Interviewer: The target is an acyl carrier protein from Prevotellaceae, with this sequence: MSRQQEIAQIVLEILEEPISEKSINEIINSQNITDMGMTSLNMVMFIVELENKYDCKIDITGLCTKDMHTVAGWCKLIDKVITK

The starting binder is a nanobody, numbered sequentially along its chain: QVQLVESGGGVVQPGRSLRLSCAASGSVSSIKKVGWYRQAPGKQRELVASILIRFGYINYADSVKGRFTISRDNSKNTMYLQMNSLKPEDTAVYYCYAKAIIPDDTGDIVARDYWGQGTQVTVSS

Folding the sequences together gives this model.
């Protein structure tokens, strides 16, 4: 799986239930994953899971809210943190 | 494919307990969320309890907090709902629920909802 697919799967697992059929590609192509049912709690779980999965620390205090809306934005943030 | 089979429903007096079981079969490794929903006559189906398997996060409806306990036995692919201090308001058909993440026929990865057939729980004096 690509990093985008891995992140999108975590989003798909967290989203509120029952949901209509959603796919990884719909999540990857979404312009705003927070509109798909991400609560504040779900966002915290998501961030913690990304830190565990990629063995990193994510500093959200400096994050652009635009990057937090998309899988591509999160991939960029993760690549930046794990690449020095 | 995932198949879910519930058991343990019945008729009980208020204040008594029941334990529901839900056995999962088929592509059980693809299951990412499990839970119990219920539907009372004339009402919409509502969440009772769920487990997000990856996170170990358990969610309960406010109406059952402190009385009901959801649990899983991974070795048997079975989940349970322990229902204590039952009230007439708990009378409903209880459905086992699972969300699986599986490939579709185009090679995409999709979330699919699976439901058991339901088991009747009736709480009456």
């Amino acid at each position: 799986m690509s990093r985008q697919q891995e992140i999108a799967q975590i989003v798909l697992e967290i989203l509120e239930e029952p949901i209509s059929e959603k796919s990884i590609n719909e999540i990857i192509n979404s312009q705003n994953i927070t509109d798909m049912g991400m609560t504040s709690l779900n966002m915290v779980m998501f961030i913690v899971e990304l830190e565990n999965k990629y063995d990193c620390k994510i500093d959200i205090t400096g994050l652009c809210t635009k990057d937090m809306h998309t899988v591509a934005g999160w991939c960029k943030l993760i690549d930046k943190v794990i690449t020095k | 494919q995932v198949q879910l089979v519930e058991s343990g429903g019945g008729v009980v007096q208020p204040g008594r307990s029941l334990r529901l079981s839900c056995a999962a079969s088929g592509s059980v490794s693809s299951i990412k969320k499990v839970g119990w929903y219920r539907q009372a006559p004339g009402k919409q189906r509502e969440l009772v309890a769920s487990i997000l398997i990856r996170f170990g996060y358990i969610n309960y409806a406010d109406s059952v907090k402190g009385r009901f306990t959801i649990s899983r036995d991974n070795s048997k692919n079975t989940m349970y709902l322990q229902m204590n201090s039952l009230k007439p308001e708990d009378t409903a058909v209880y459905y086992c629920y699972a969300k699986a993440i599986i490939p579709d026929d185009t090679g995409d990865i999709v979330a699919r909802d699976y439901w058991g057939q339901g088991t009747q729980v009736t709480v009456s004096s």

Designer: All structures and binding outcomes here are computed by a model rather than measured.

Interviewer: The first trial puts F55L in the binder's CDR2 and Y97F and R112G in its CDR3. F55 rests on target I14, M45 and E49, Y97 touches target E17, and R112 forms a salt bridge with target E21. Is this likely to harm binding?

Designer: Yes, the predicted harm is large, so the starting design remains the parent sequence. The model cannot place the variant reliably, which leaves no new contacts to interpret.

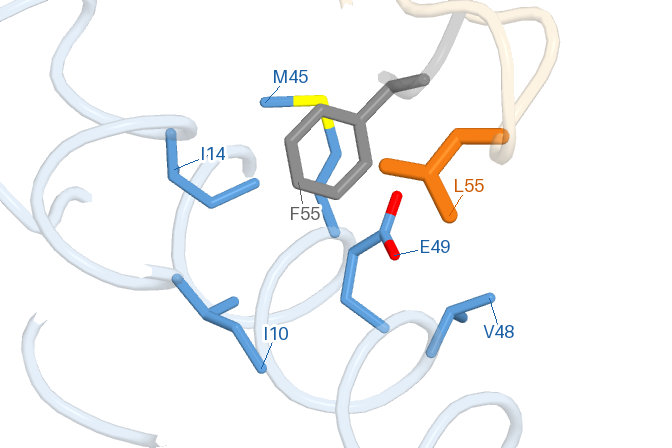
F55L near target I14, M45 and E49, with the old side chain gray, the new one orange and target residues blue. In every panel, a dashed line is a polar contact in that particular model; a bond that most other predictions lack is treated as absent in the text.

Interviewer: Next come I101L, D108E and V110W, all in CDR3. I101 lies against target Q9, L12 and E13, D108 hydrogen-bonds to target S23 and N25, and V110 touches S23. Do they do anything to binding?

Designer: Yes, they strengthen predicted binding, and all three enter the parent sequence. L101 keeps the same neighbors, E108 still bonds to S23 and N25, and W110 extends to target K22. The broad indole may cover this loop better, though no substitution can be credited alone.

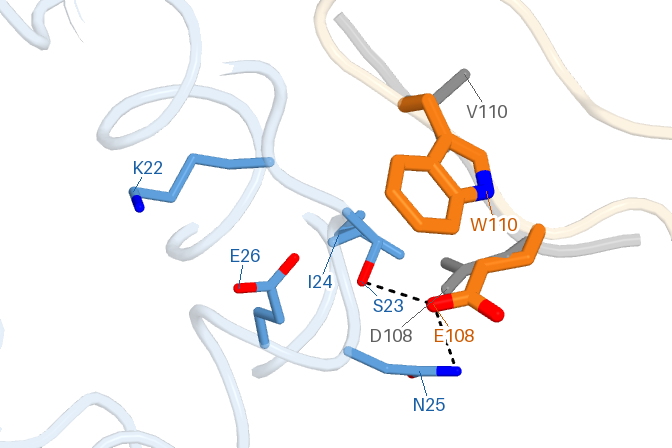
D108E and V110W beside target K22, S23 and N25.

Interviewer: Now V28T and K99R. V28, in CDR1, has no lasting target contact. K99, in CDR3, bonds to the backbone of target L12, E13 and L15 and pairs with E17. Does this weaken or strengthen binding?

Designer: It strengthens it in the prediction, and both are carried forward. T28 also stays off the target. R99 bonds to the backbone of target L12, L15 and E17 and lies against L15 and I19, while salt bridges to E17 disappear. Arginine can offer hydrogen bonds in several directions, which plausibly suits the exposed carbonyls at a helix end, but its effect isn't separated from T28's.

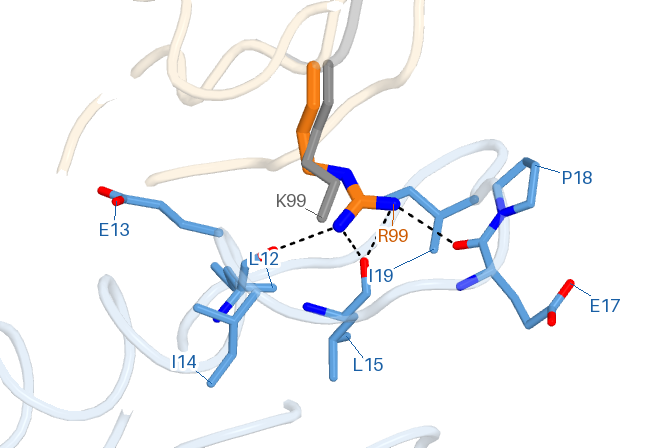
K99R among target L12, L15, E17 and I19.

Interviewer: Take L52Q, F55L and E108R. In CDR2, L52 touches target I14 and F55 covers I14, M45 and E49, while E108 bonds to target S23 and N25. True or false: this would cost some binding.

Designer: True, and the predicted loss is large. Q52 reaches I14 and M45, but L55 retains only E49, and R108 touches S23 without hydrogen bonding. Poorer nonpolar cover of the I14 and M45 patch may contribute.

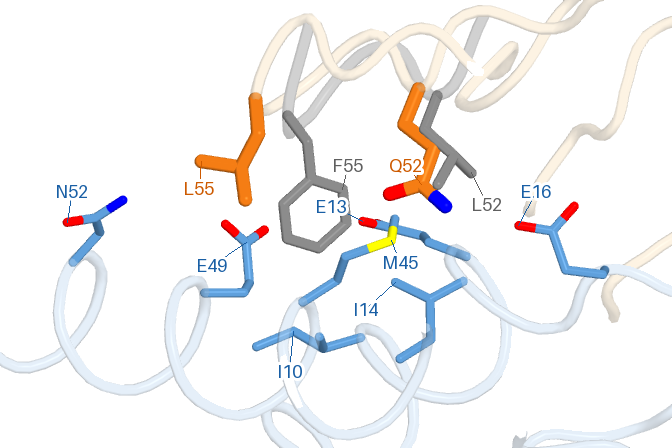
F55L and L52Q near target I14, M45 and E49.

Interviewer: What about S29D and L101I? S29, in CDR1, makes no consistent contact, and L101 touches target Q9 and L12. Are they likely to be harmful?

Designer: No, likely neutral, and the parent sequence stays. D29 remains away from the interface, and I101 touches Q9 and E13. Either of these similarly sized aliphatic residues seems to fit against the target helix.

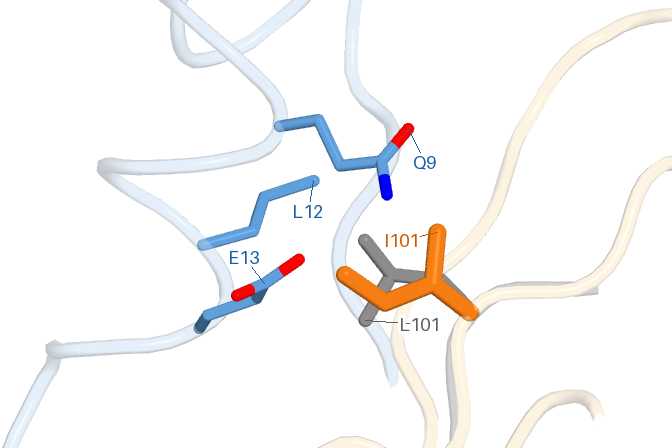
L101I beside target Q9, L12 and E13.

Interviewer: This trial makes W110E and D113F in CDR3. W110 spans target E21, K22 and S23. D113 touches target P18 and I19 and bonds to the I19 backbone. Is there any effect on binding?

Designer: Yes, predicted binding weakens sharply. E110 touches only S23, and F113 meets target E17 instead of its former partners. A phenyl ring cannot replace a hydrogen-bonding carboxylate, and E110 adds negative charge near an acidic loop, so either could be responsible.

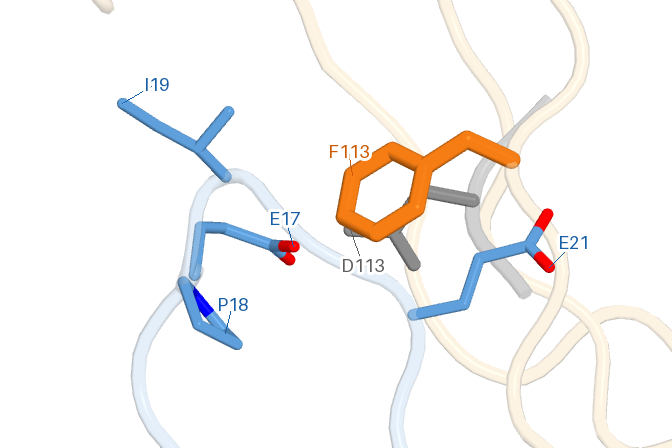
D113F near target E17, P18 and I19.

Interviewer: Consider F55W, E108H and A111Q. F55 covers target I14, M45 and E49, and E108 bonds to target S23 and N25. A111, in CDR3, touches target L12 and pairs backbone to backbone with K22. Weaker or stronger?

Designer: Much weaker, by prediction, with no dependable bound arrangement. Larger side chains at 55 and 111 might crowd the interface, but there are no contacts to confirm that.

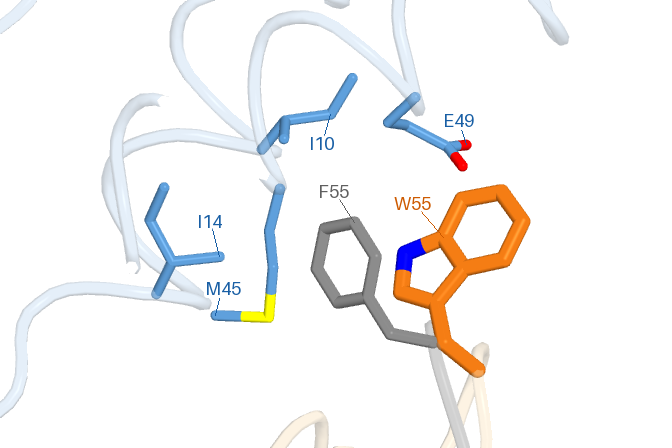
F55W near target I14, M45 and E49, with the variant laid onto the earlier design's pose.

Interviewer: Now F55L with W110F, where F55 sits on target I14, M45 and E49 and W110 on target E21, K22 and S23. True or false: the binder would lose some binding.

Designer: True, the model expects a loss. L55 leaves I14 and M45 for target V48, E49 and N52, and F110 no longer reaches K22. Binder Y57 also loses target L41. New contacts from binder K33 and Y37 to target E17 apparently don't compensate.

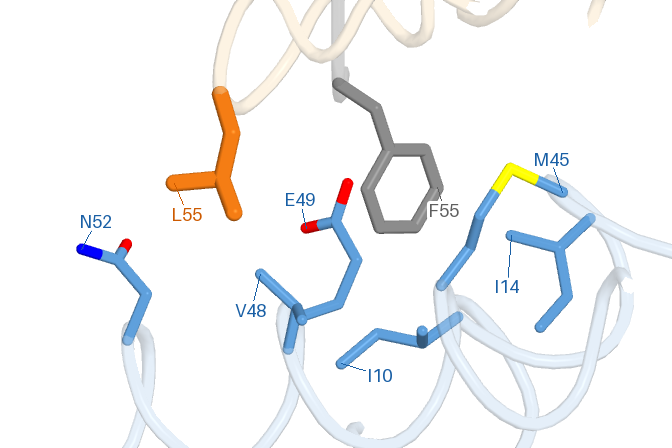
F55L among target I14, M45, V48, E49 and N52.

Interviewer: Next are E108I, W110Q and R112H. E108 bonds to target S23 and N25, W110 covers target E21 through S23, and R112 forms a salt bridge with E21. Is harm likely?

Designer: No, the prediction is about level, and the parent sequence is kept. I108 only grazes the loop, H112 touches E21 without a salt bridge, and Q110 bonds to the S23 backbone. That bond may offset the losses. Evidently the model can do without the tryptophan and both charges in this combination.

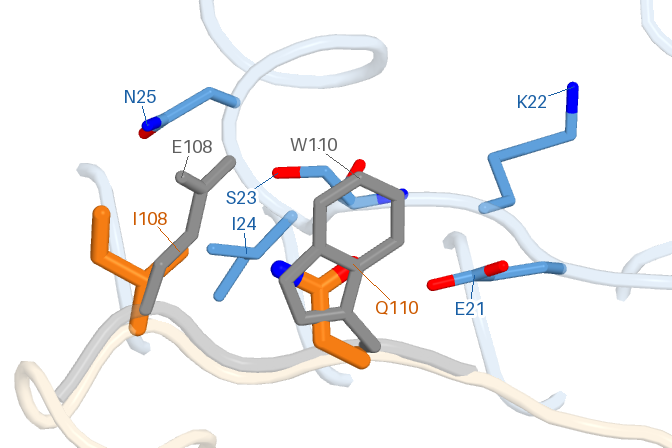
W110Q and E108I along target E21 through N25.

Interviewer: Then I109N and R112Y. I109, in CDR3, rests against target I24 and shares a backbone hydrogen bond with it, while R112 pairs with target E21. Do these affect binding at all?

Designer: Yes, they are predicted to weaken it. N109 keeps the backbone bond but loses the nonpolar contact, and Y112 touches E21 without charge pairing. Since that salt bridge was dispensable in the previous trial, I suspect the polar residue beside I24.

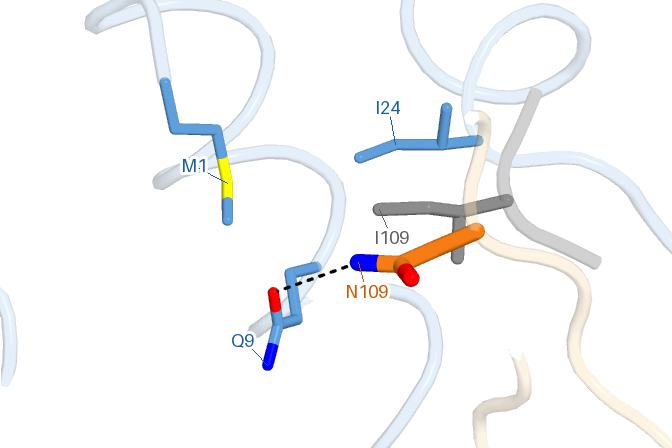
I109N near target Q9 and I24.

Interviewer: How about R99F, L101I and W110V? R99 bonds to the backbone of target L12, L15 and E17, L101 touches target Q9 and L12, and W110 covers target E21 through S23. Does binding weaken or strengthen?

Designer: It weakens greatly in the model. F99 only touches L12, I101 meets Q9, L12 and E13, and V110 retains just S23. Isoleucine at 101 was tolerated earlier, so the likelier causes are a ring at 99 that cannot bond to those carbonyls and reduced cover at 110.

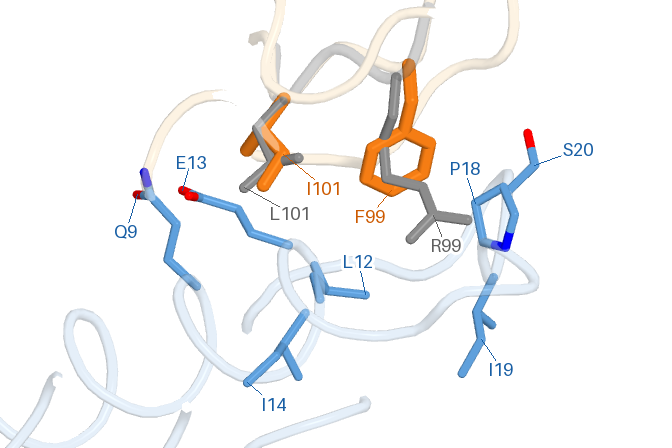
R99F and L101I near target Q9, L12, E13 and I19.

Interviewer: This trial pairs K33I with F55R. K33, in CDR1, bonds to the backbone of target L15, and F55 lies over target I14, M45 and E49. True or false: some binding would be lost.

Designer: True, a great deal by prediction, and the model finds no convincing complex. Removing a hydrogen-bond donor and putting charge on a largely nonpolar patch are both plausible causes, without contacts to support either.

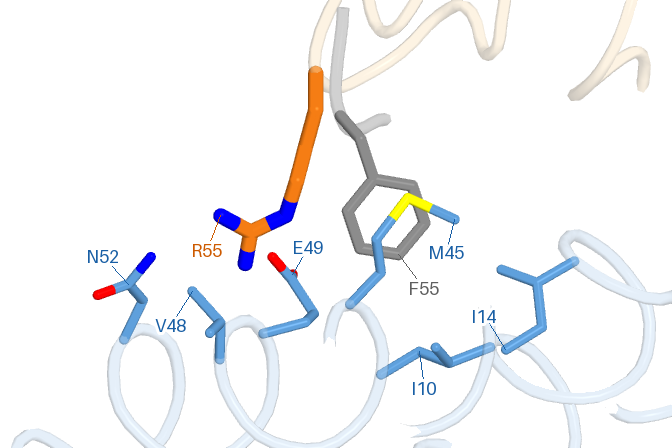
F55R near target I14, M45 and E49, with the variant laid onto the earlier design's pose.

Interviewer: Suppose the same positions become K33P and F55L, replacing the lysine that bonds to target L15 and the ring over target I14, M45 and E49. Is that likely to hurt?

Designer: Yes, likely very harmful. P33 has no stable target contact, and L55 moves to target V48 and E49. Binder N59 and Y97 gain bonds to target E16, but R99 loses its contact with the L15 side of the loop. Proline cannot donate lysine's hydrogen bond and may also distort CDR1.

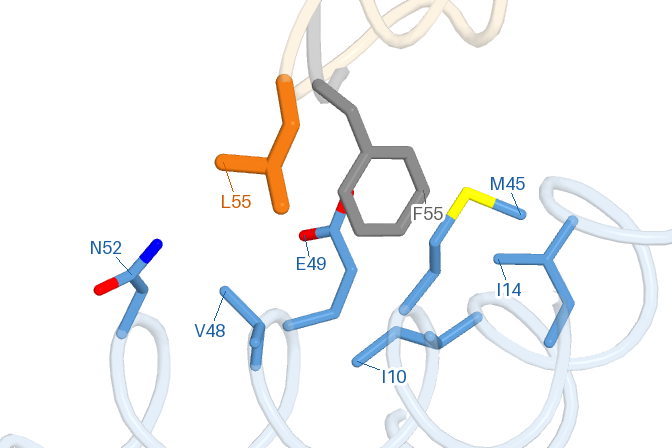
F55L near target I14, M45, V48 and E49.

Interviewer: Now K32S and F55D. K32, in CDR1, touches target E13, and F55 contacts target I14, M45 and E49. Do they do anything to binding?

Designer: Yes, computed binding falls. S32 still touches E13, but D55 gives up the nonpolar contacts and sits near the negative E49. Binder R54 also loses its salt bridge to E49. Charge repulsion is a reasonable explanation, though D55 isn't tested alone.

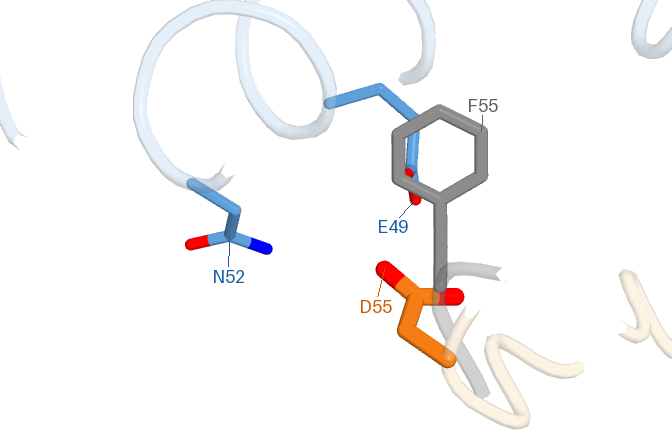
F55D near target E49 and N52, with the old binder laid onto the new pose.

Interviewer: Next, R112V and D113S. R112 pairs with target E21, while D113 touches target P18 and I19 and bonds to the I19 backbone. Do they weaken or strengthen binding?

Designer: They weaken it, according to the model. V112 keeps contact with E21 but no salt bridge, and S113 just skims target P18 through S20. Serine may be too short to hold the loop as aspartate does.

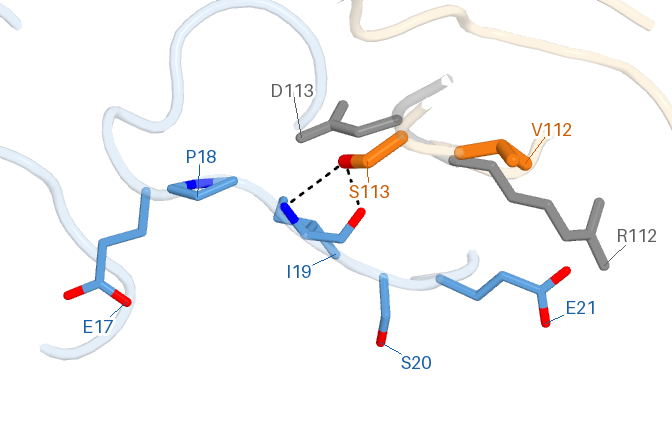
D113S and R112V beside target P18 through E21.

Interviewer: Take L101R, E108D and R112N. L101 lies on target Q9 and L12, E108 bonds to target S23 and N25, and R112 pairs with target E21. True or false: this costs binding.

Designer: True, the predicted cost is heavy, and no reliable pose emerges to explain it. D108 bonded to that loop in the starting design, so my suspicion falls more on the long, charged R101 beside L12, or on N112.

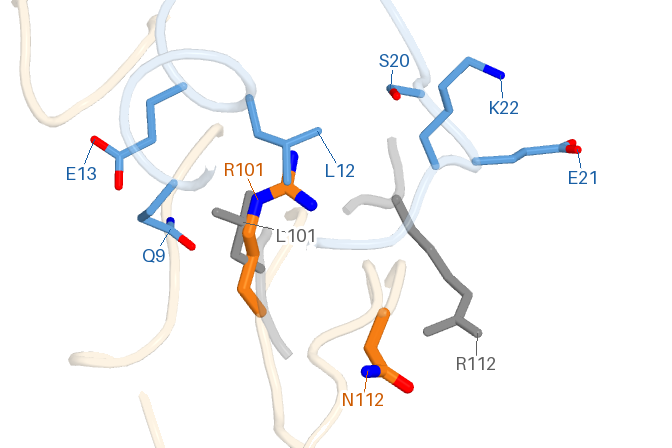
L101R and R112N near target Q9, L12, E13 and E21.

Interviewer: What of L101H, I109L and W110Y? L101 touches target Q9 and L12, I109 touches and bonds to target I24, and W110 spans target E21 through S23. Are they likely to be harmful?

Designer: Yes, likely harmful. H101 meets Q9, L12 and E13, L109 keeps I24 and adds Q9, and Y110 loses K22. Most contacts survive, so they don't readily explain the decline.

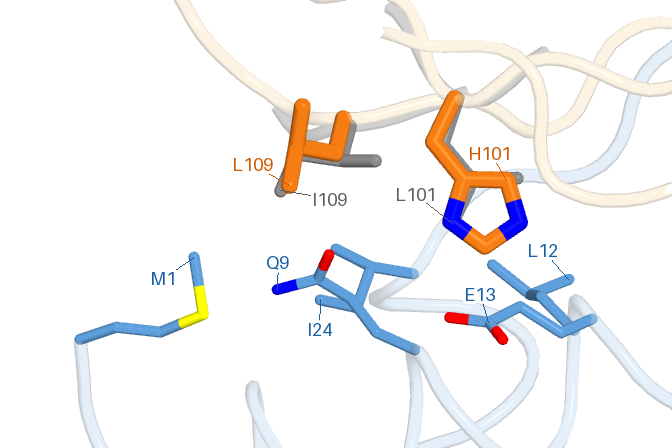
I109L and L101H near target Q9, L12, E13 and I24.

Interviewer: Now K33R with F55I. K33 bonds to the backbone of target L15, and F55 covers target I14, M45 and E49. Does binding change at all?

Designer: Not really, it is predicted to hold steady, and the parent sequence stands. I55 shifts to target V48, E49 and N52, as leucine did. R33 bonds to the backbone of target E13, I14 and L15 and forms a salt bridge with E16. Those gains may balance leaving I14 and M45.

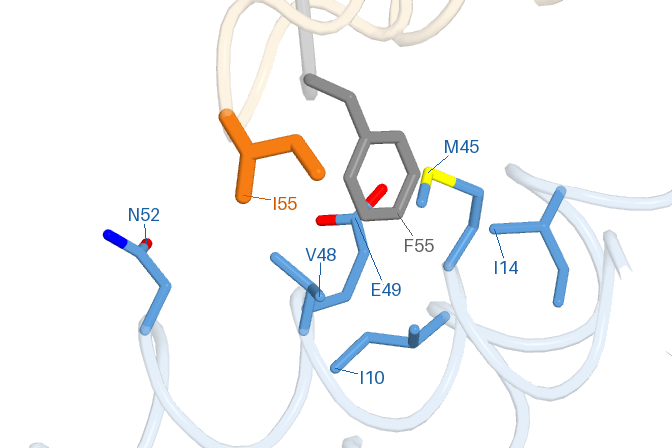
F55I among target I14, M45, V48, E49 and N52.

Interviewer: Consider A111Q and D113E. A111 touches target L12 and pairs with the backbone of target K22, while D113 holds target P18 and I19. Weaker or stronger?

Designer: Far weaker, the model predicts. Q111 keeps the backbone bond but loses L12, and E113 merely brushes target I19 and E21. Binder K33 also loses its bond to target L15. E113 preserves the charge, so side-chain length at one or both positions probably matters.

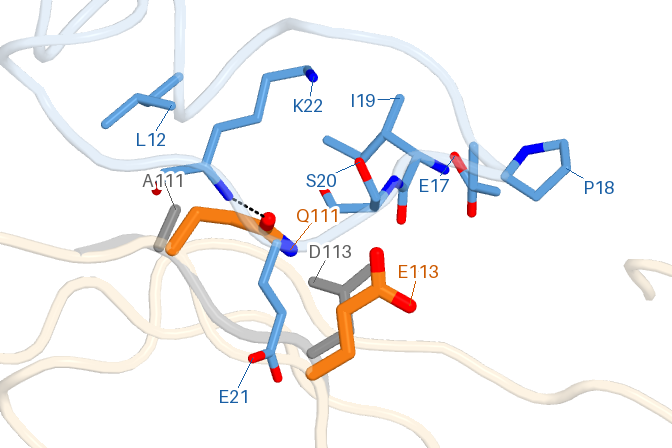
A111Q and D113E near target L12, P18, I19 and K22.

Interviewer: Which design comes out best overall?

Designer: The parent sequence from the third trial, carrying V28T, K99R, I101L, D108E and V110W. Its predicted binding is far better than the starting design's, with moderate confidence in the interface. Its sequence is: QVQLVESGGGVVQPGRSLRLSCAASGSTSSIKKVGWYRQAPGKQRELVASILIRFGYINYADSVKGRFTISRDNSKNTMYLQMNSLKPEDTAVYYCYARALIPDDTGEIWARDYWGQGTQVTVSS

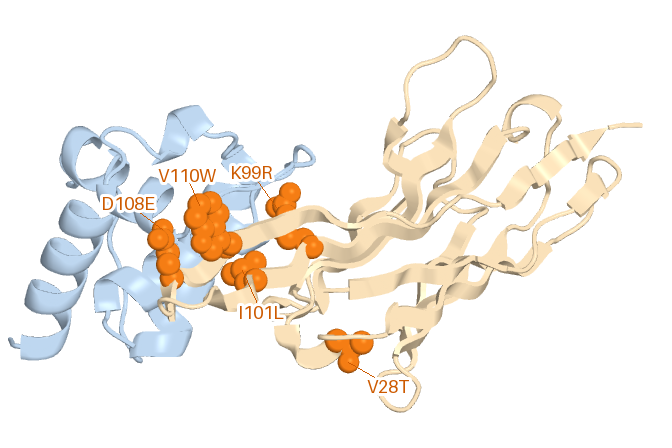
The whole final complex, with the target pale blue, the binder pale orange and side chains that differ from the start as orange spheres.

Interviewer: What does this target want from a binder?

Designer: The predictions favor hydrogen-bond donors facing the target backbone from L12 to E17: arginine at binder position 99, and lysine or arginine at 33. They also favor nonpolar cover of target I14, L41 and M45 by binder L52, F55 and Y57, with R54 pairing with target E13 and E49.

Along CDR3, they favor leucine or isoleucine at 101, isoleucine at 109 against target I24, a small alanine at 111 beside target L12, and aspartate at 113 for the target I19 backbone. Binder 109 and 111 also anchor the loop through backbone bonds. Positions 108, 110 and 112 are more flexible: glutamate, tryptophan and arginine serve, but isoleucine, glutamine and histidine together do about as well.

The predictions disfavor charge at 55, removing the donors at 33 or 99, polar residues at 101 or 109, enlarging 111 and replacing D113. Every trial combined substitutions, so these preferences for single positions remain inferences.